# Mutating a nanobody against a Fluviicola restriction enzyme domain

The target is a Fluviicola protein containing a type I restriction enzyme R protein N-terminal domain. The binding site consists mainly of its N-terminal loop and a second loop much later in the chain.

Target sequence: MEPLNLPPVKLTLSRKGGQVVVWCVIRRKHLLLTPEEWVRQHTIHFLINERQVAIGRINSEHLVQINGQARRCDIVVFSEFGKPALIVECKATSIPIDEKTFLQTSNYVQQLQAPYFWMTNGLQHVMMDCRNPGVYLDELPVIL

Starting nanobody: EVQLVESGGGLVQAGGSLRLSCVASGITISGSQMAWYRQPPGNERDWVATINKYGTYYADSVKGRFTVSRDNAKNTLYLQMNSLEPEDTATYYCWDIRHKIWGQGTLVTVSS

In silico complex, binder last:
Amino acid sequence: MEPLNLPPVKLTLSRKGGQVVVWCVIRRKHLLLTPEEWVRQHTIHFLINERQVAIGRINSEHLVQINGQARRCDIVVFSEFGKPALIVECKATSIPIDEKTFLQTSNYVQQLQAPYFWMTNGLQHVMMDCRNPGVYLDELPVIL
Amino acid sequence: EVQLVESGGGLVQAGGSLRLSCVASGITISGSQMAWYRQPPGNERDWVATINKYGTYYADSVKGRFTVSRDNAKNTLYLQMNSLEPEDTATYYCWDIRHKIWGQGTLVTVSS
Repeated sequence: MEPLNLPPVKLTLSRKGGQVVVWCVIRRKHLLLTPEEWVRQHTIHFLINERQVAIGRINSEHLVQINGQARRCDIVVFSEFGKPALIVECKATSIPIDEKTFLQTSNYVQQLQAPYFWMTNGLQHVMMDCRNPGVYLDELPVIL
Repeated sequence: EVQLVESGGGLVQAGGSLRLSCVASGITISGSQMAWYRQPPGNERDWVATINKYGTYYADSVKGRFTVSRDNAKNTLYLQMNSLEPEDTATYYCWDIRHKIWGQGTLVTVSS
């Protein structure tokens, strides 16, 4: 299997009912290991291991209301002061990241007033400083 | 203009070796994720090997026989292919994931 463009990590895998499941340290339960979940778990461990984000600052499947519509954020990282600091949207590796999809999603992120947005399919990564629209980042900064 | 150019393909007997090169221009490949794919006659492209800043990775069918590497000074990706088998016959392509570009390919034919 082709590797992700993320640090390798030993995920905790097991079988339930003939399906592979992965332990999620954020949600504290086993999740079905889909291609998108594979990417999501790698991004979670990147935040923990490579950006030293405490587990308690990371929420997965965070629901918000925007203009009366419920929207699900894949990953939200909260600042040390409890405000959204980073929104991450994960896709399966087979789903290309294009500018149109990125910009449509960034509109939600701006309404949440998080300073950073990261969209990834595990191979390609697009990161933006949302306080300076049009400013794309080469690397994810330290999330305070 | 970003371009990838493969070379080093040819006819070789089973058990032989070849080294493929992929010269990049218009971009720097240091630290980027680069891959080799191959397309056997009449088939789809298959992943062969990847190099990124975390290491090197290989498809099971080539592990232990093929080695991917790069030379940053020459801006060149390599694929060293040893113990070649007829099933390795294919057009070999390099792929740059950041710029989403393919090279033109280089044909490798392995005769029995």

None of these binders has been made or tested, so all structures and binding outcomes are computed predictions. Residues are numbered sequentially along each chain, without an antibody numbering scheme. Each mutant is built from and compared with the baseline, the best design so far.

## N52G

Problem: Binder N52, in CDR2, only grazes target L4 and N5. Is N52G predicted to bind better than, worse than or the same as the baseline?

Solution: Worse. The mutant has no reliable modelled pose, although glycine may make the loop too flexible. N52 stays.

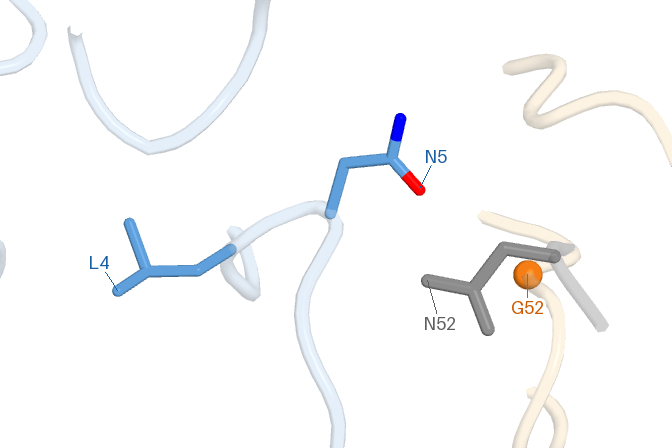
N52G overlaid on the baseline pose, with the old side chain gray, the new residue orange and target L4 and N5 blue. Only one of the repeated predictions is pictured each time, with dashes for its possible hydrogen bonds; a bond that most other predictions lack is treated as absent in the text.

## Y57V

Problem: Binder Y57, in CDR2, rests against target P3. How does Y57V affect the predicted favorability of binding?

Solution: It goes down sharply, and no dependable pose emerges. Aromatic rings pair well with proline, and valine probably cannot replace that broad face.

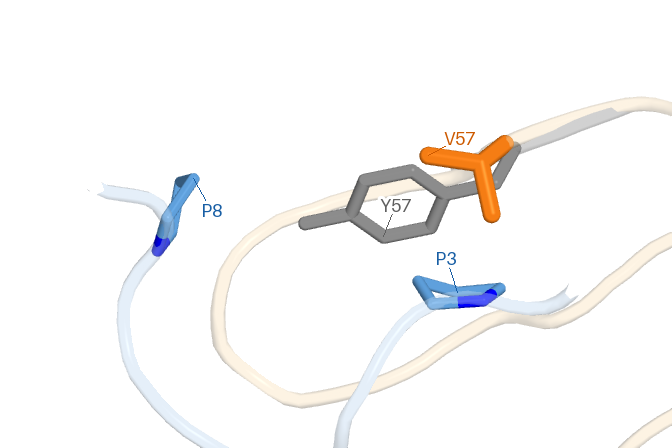
Y57V overlaid on the baseline pose, with target P3 and P8.

## K100S

Problem: Binder K100, in CDR3, hydrogen-bonds to the backbone of target I97 and lies against target Q124. Might K100S be expected to bind more poorly?

Solution: Yes, much poorer binding is expected. The pose is uncertain, but serine is plausibly too short to reach either partner.

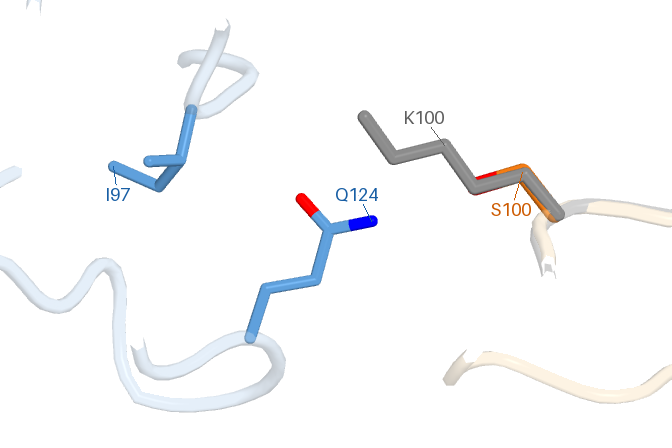
K100S overlaid on the baseline pose, with target I97 and Q124.

## Y54F

Problem: Binder Y54, in CDR2, lies along target L6, P7 and P8. After Y54F, is the binder predicted to attach better?

Solution: No, far less well, with no trustworthy pose. Only the hydroxyl is removed, which suggests it matters, though Y54 shows no hydrogen bond to the target that would explain why.

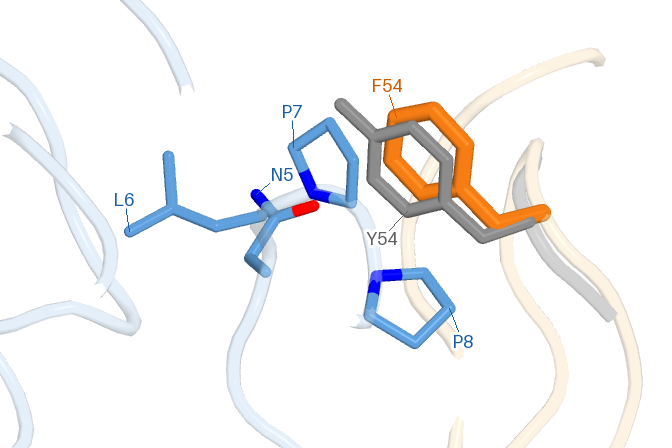
Y54F overlaid on the baseline pose, with target N5 through P8.

## Y54W

Problem: Y54W enlarges the binder ring that meets target L6, P7 and P8. Which prediction fits: stronger binder, weaker binder or no change?

Solution: A much weaker binder, which cannot be placed reliably. The bulkier indole may fit this stretch poorly despite being aromatic.

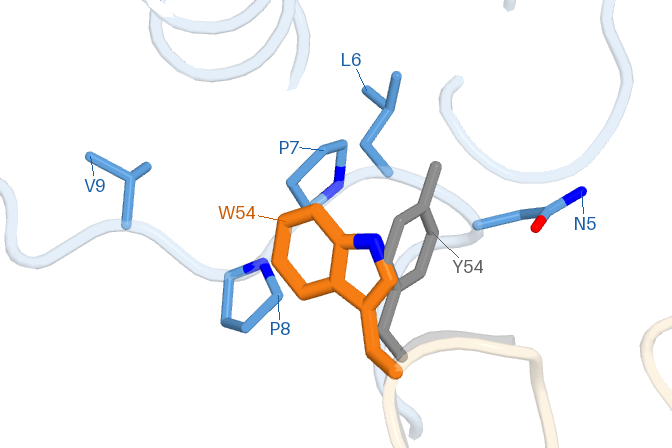
Y54W overlaid on the baseline pose, with target N5 through V9.

## Y54D

Problem: Y54D swaps the same binder tyrosine, beside target L6, P7 and P8, for a short acid. Does this leave predicted binding better or worse?

Solution: Far worse, with the pose unresolved. A charged carboxylate is probably a poor partner for leucine and proline. Y54 stays.

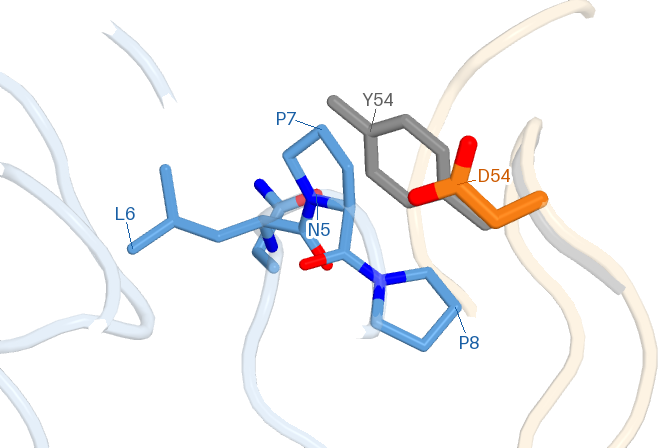
Y54D overlaid on the baseline pose, with target N5 through P8.

## A35S

Problem: Binder A35, in CDR1, has no consistent contact with the target. Is A35S, which adds a hydroxyl, predicted to bind better, worse or the same?

Solution: Better, so A35S joins the baseline. S35 hydrogen-bonds to target E2, and binder Q33 gains a hydrogen bond to E2 as well. Giving this glutamate more polar partners likely accounts for the gain.

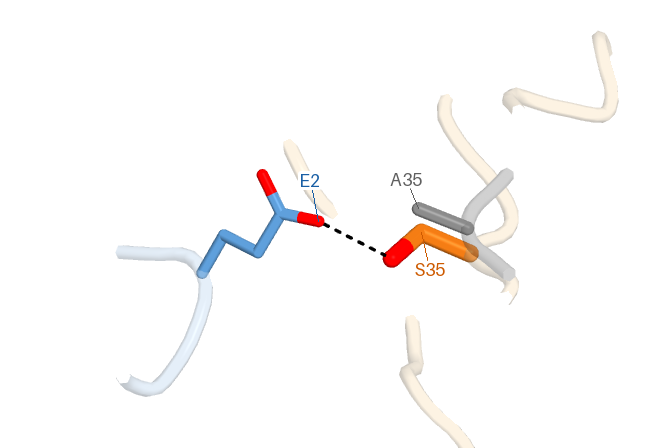
Close-up of A35S with target E2.

## W95N

Problem: Binder W95, in CDR3, just brushes target E2. How does W95N affect the computed favorability of binding?

Solution: It goes up, and W95N is carried forward. N95 makes no lasting target contact. Binder framework residue Y37 now presses against E2, while Q33 and S35 lose their hydrogen bonds to it. Removing the bulky ring may let E2 settle against Y37, but this trade of contacts does not clearly explain the gain.

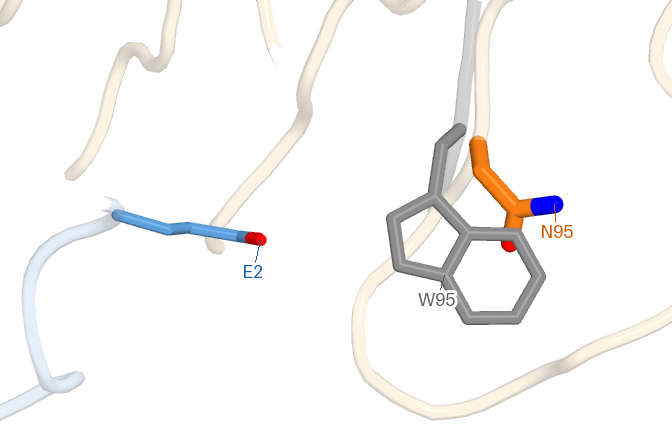
Close-up of W95N with target E2.

## I97T

Problem: The binder's own I97, in CDR3, leans on target L123. Might I97T be expected to bind more poorly?

Solution: No, binding should be similar, and the baseline keeps I97. T97 only skims target E2 and L123, and binder Y37 loses its packing against E2. Binder R98, however, gains a backbone hydrogen bond with target Q124, which may offset those losses.

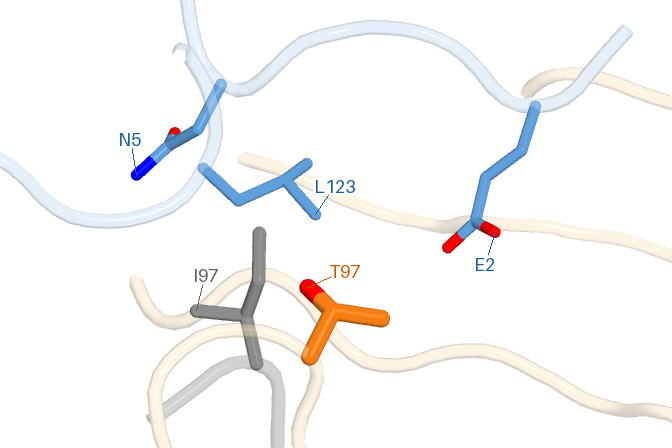
Close-up of I97T with target E2, N5 and L123.

## Q33H

Problem: In this baseline, binder Q33 in CDR1 hydrogen-bonds to the backbone of target P3 and touches N5. After Q33H, is the binder predicted to attach better?

Solution: Yes, and Q33H enters the baseline. H33 gives up the hydrogen bond but sits against both P3 and N5, while binder Y54 gains contact with N5. A flat, polar ring may suit a surface made of a proline and an amide.

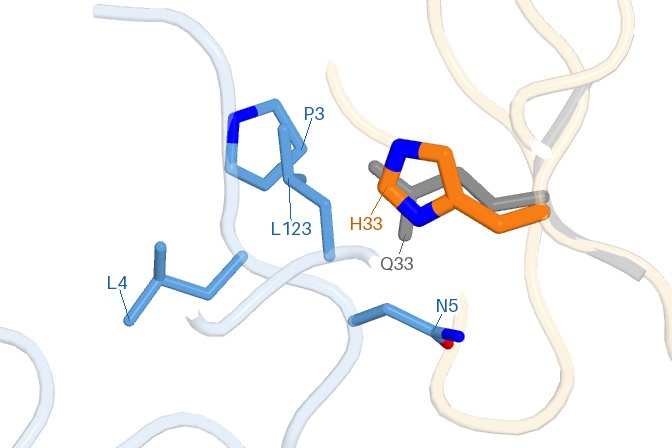
Close-up of Q33H with target P3, L4, N5 and L123.

## N52F

Problem: Binder N52 now hydrogen-bonds to the backbone of target L4. Is N52F modelled as a stronger binder, a weaker binder or no change?

Solution: A much weaker binder, with no convincing pose. Phenylalanine cannot form that side-chain bond and may crowd the target loop. Together with N52G, this suggests a need for a compact polar side chain.

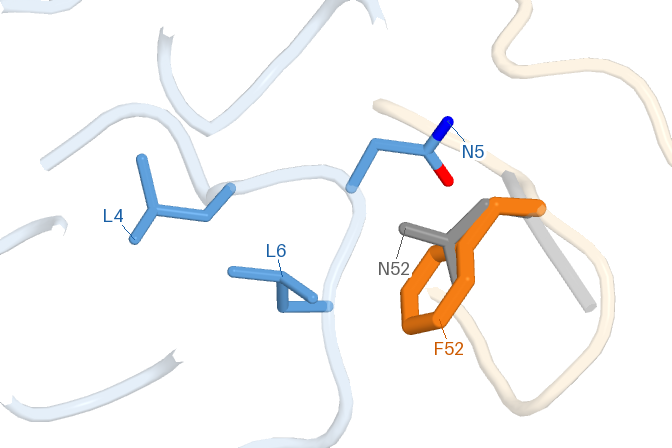
N52F overlaid on the baseline pose, with target L4, N5 and L6.

## Y57W

Problem: Binder Y57 still rests on target P3. Does Y57W leave predicted binding better or worse than the baseline?

Solution: Neither; it looks about equal, so Y57 stays. W57 keeps the P3 contact, though binder Y54 loses its contact with target N5. Either aromatic face seems able to cover the proline.

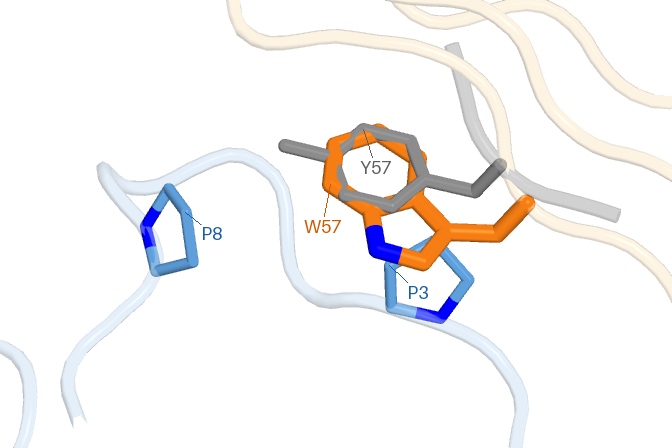
Close-up of Y57W with target P3 and P8.

## Y54Q

Problem: In the baseline, binder Y54 lies along target N5, L6 and P7. Is Y54Q predicted to bind better, worse or the same?

Solution: Far worse, and its placement is uncertain. Glutamine offers hydrogen bonding, but that apparently cannot substitute for the tyrosine ring.

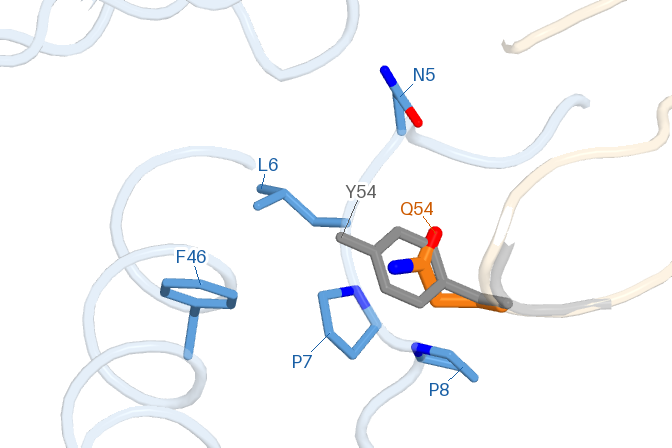
Y54Q overlaid on the baseline pose, with target N5 through P8 and F46.

## Y54R

Problem: Y54R puts a long, positive side chain where the binder's tyrosine meets target N5, L6 and P7. How is the predicted favorability of binding affected?

Solution: It falls steeply, leaving no reliable pose. Arginine has a flat tip, but its charge and flexibility probably suit this uncharged stretch poorly.

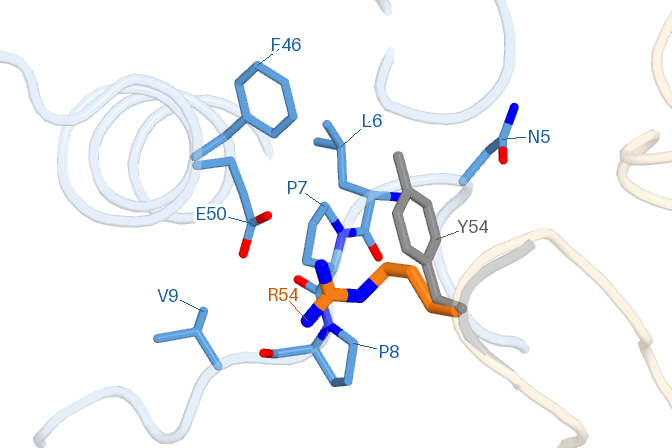
Y54R overlaid on the baseline pose, with target N5 through V9, F46 and E50.

## T50I

Problem: Binder T50, in CDR2, sits against target P3. Might T50I be expected to bind more poorly?

Solution: Yes, far poorer binding is expected. I50 touches both target E2 and P3, but binder H33 trades P3 for target L4 and L123. Binder Y37 also loses its packing against E2, and framework W47 its contact with target M1. The larger side chain seems to push the target's N-terminus out of place.

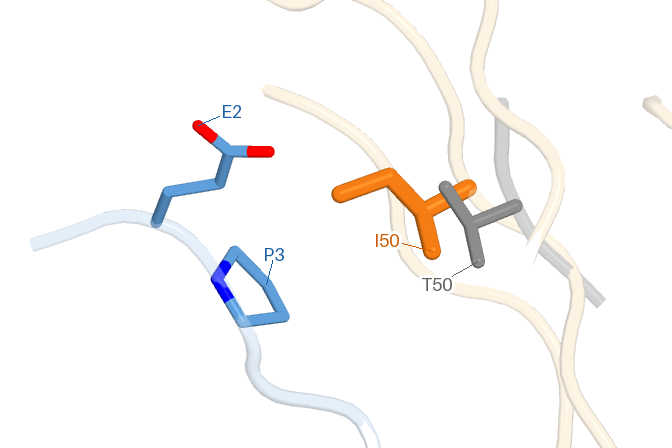
Close-up of T50I with target E2 and P3.

## H33E

Problem: Binder H33 contacts target P3 and N5. After H33E, is the binder predicted to attach better?

Solution: No, much less well, and the pose is unresolved. Glutamate lacks the ring, and its negative charge may repel nearby target E2.

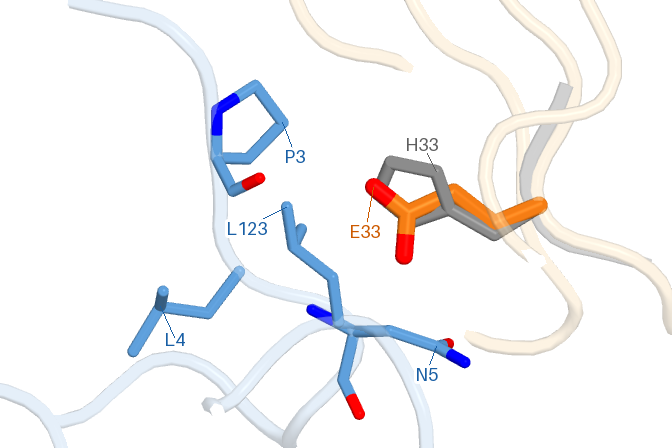
H33E overlaid on the baseline pose, with target P3, L4, N5 and L123.

## H33M

Problem: H33M replaces the binder ring against target P3 and N5 with a flexible, nonpolar chain. Which prediction applies: stronger binder, weaker binder or no change?

Solution: A weaker binder, so H33 stays. M33 keeps both contacts and adds target L4 and L123, so the contacts alone do not explain the loss. Histidine's rigidity or polarity may matter more than reach.

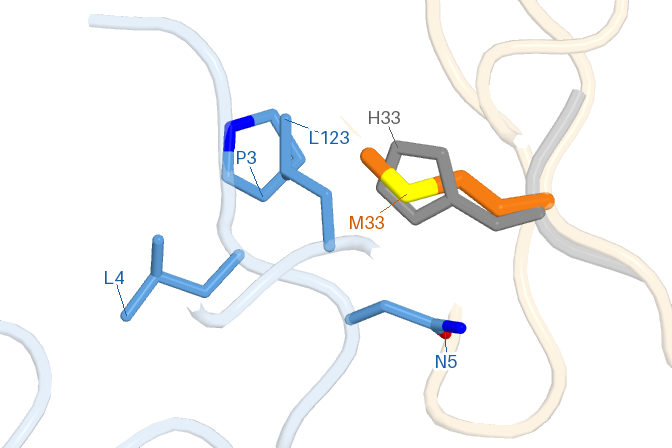
Close-up of H33M with target P3, L4, N5 and L123.

## Y57I

Problem: Y57I exchanges the binder tyrosine on target P3 for a branched aliphatic side chain. Does it leave predicted binding better or worse?

Solution: Far worse, with no dependable pose. Since valine behaves similarly and tryptophan is tolerated, this position likely needs an aromatic face.

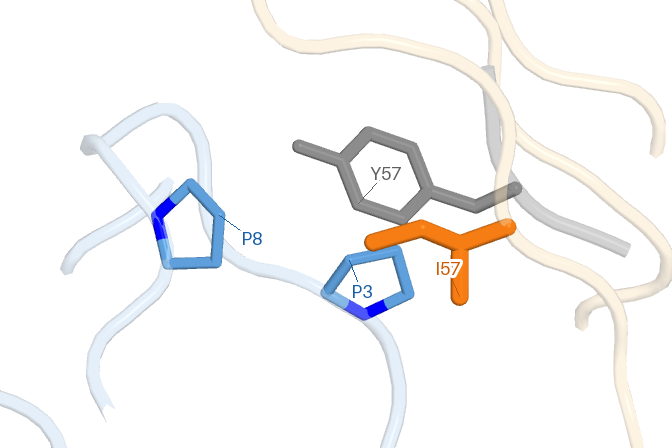
Y57I overlaid on the baseline pose, with target P3 and P8.

## The design with Q33H, A35S and W95N

The best design carries these three mutations. It is predicted to bind far better than the starting nanobody, with moderate confidence in the modelled interface.

Final sequence: EVQLVESGGGLVQAGGSLRLSCVASGITISGSHMSWYRQPPGNERDWVATINKYGTYYADSVKGRFTVSRDNAKNTLYLQMNSLEPEDTATYYCNDIRHKIWGQGTLVTVSS

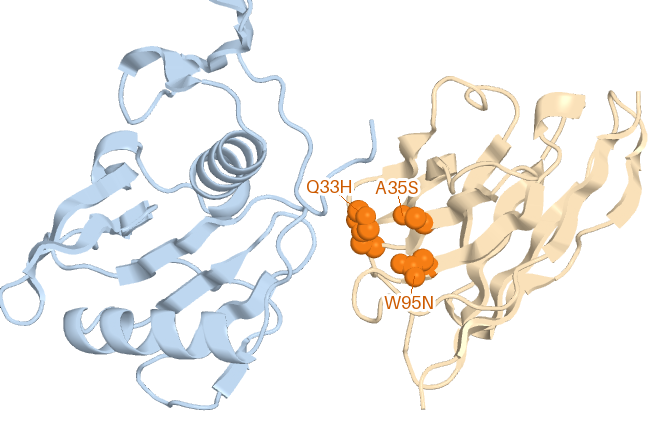
The final complex, with the target pale blue, the binder pale orange and the side chains changed by Q33H, A35S and W95N as orange spheres.

## What this target wants from a binder

The predictions favor a binder that cradles the target's N-terminal loop. Target P3 is central, surrounded by binder H33, W47, T50 and Y57. Histidine is preferred at 33 over glutamine, methionine and especially glutamate. Position 50 favors threonine over the larger isoleucine, and 57 favors an aromatic ring over branched aliphatic chains.

Further along, the models favor binder N52 for its hydrogen bond to the target L4 backbone, and Y54 against target N5, L6 and P7. Glycine and phenylalanine are best avoided at 52. Every replacement tried at 54, even phenylalanine, greatly weakens predicted binding.

Around target E2, which binder Y37 and W47 hold, the predictions favor small polar residues at 35 and 95, although neither keeps a steady target contact in the final design. Binder position 97, beside target L123, accepts isoleucine or threonine. Lysine is favored over serine at 100, though that comparison comes only from the starting design. Extra contacts alone are a poor guide: the predictions favor side chains that fit the target loop without disturbing their neighbors.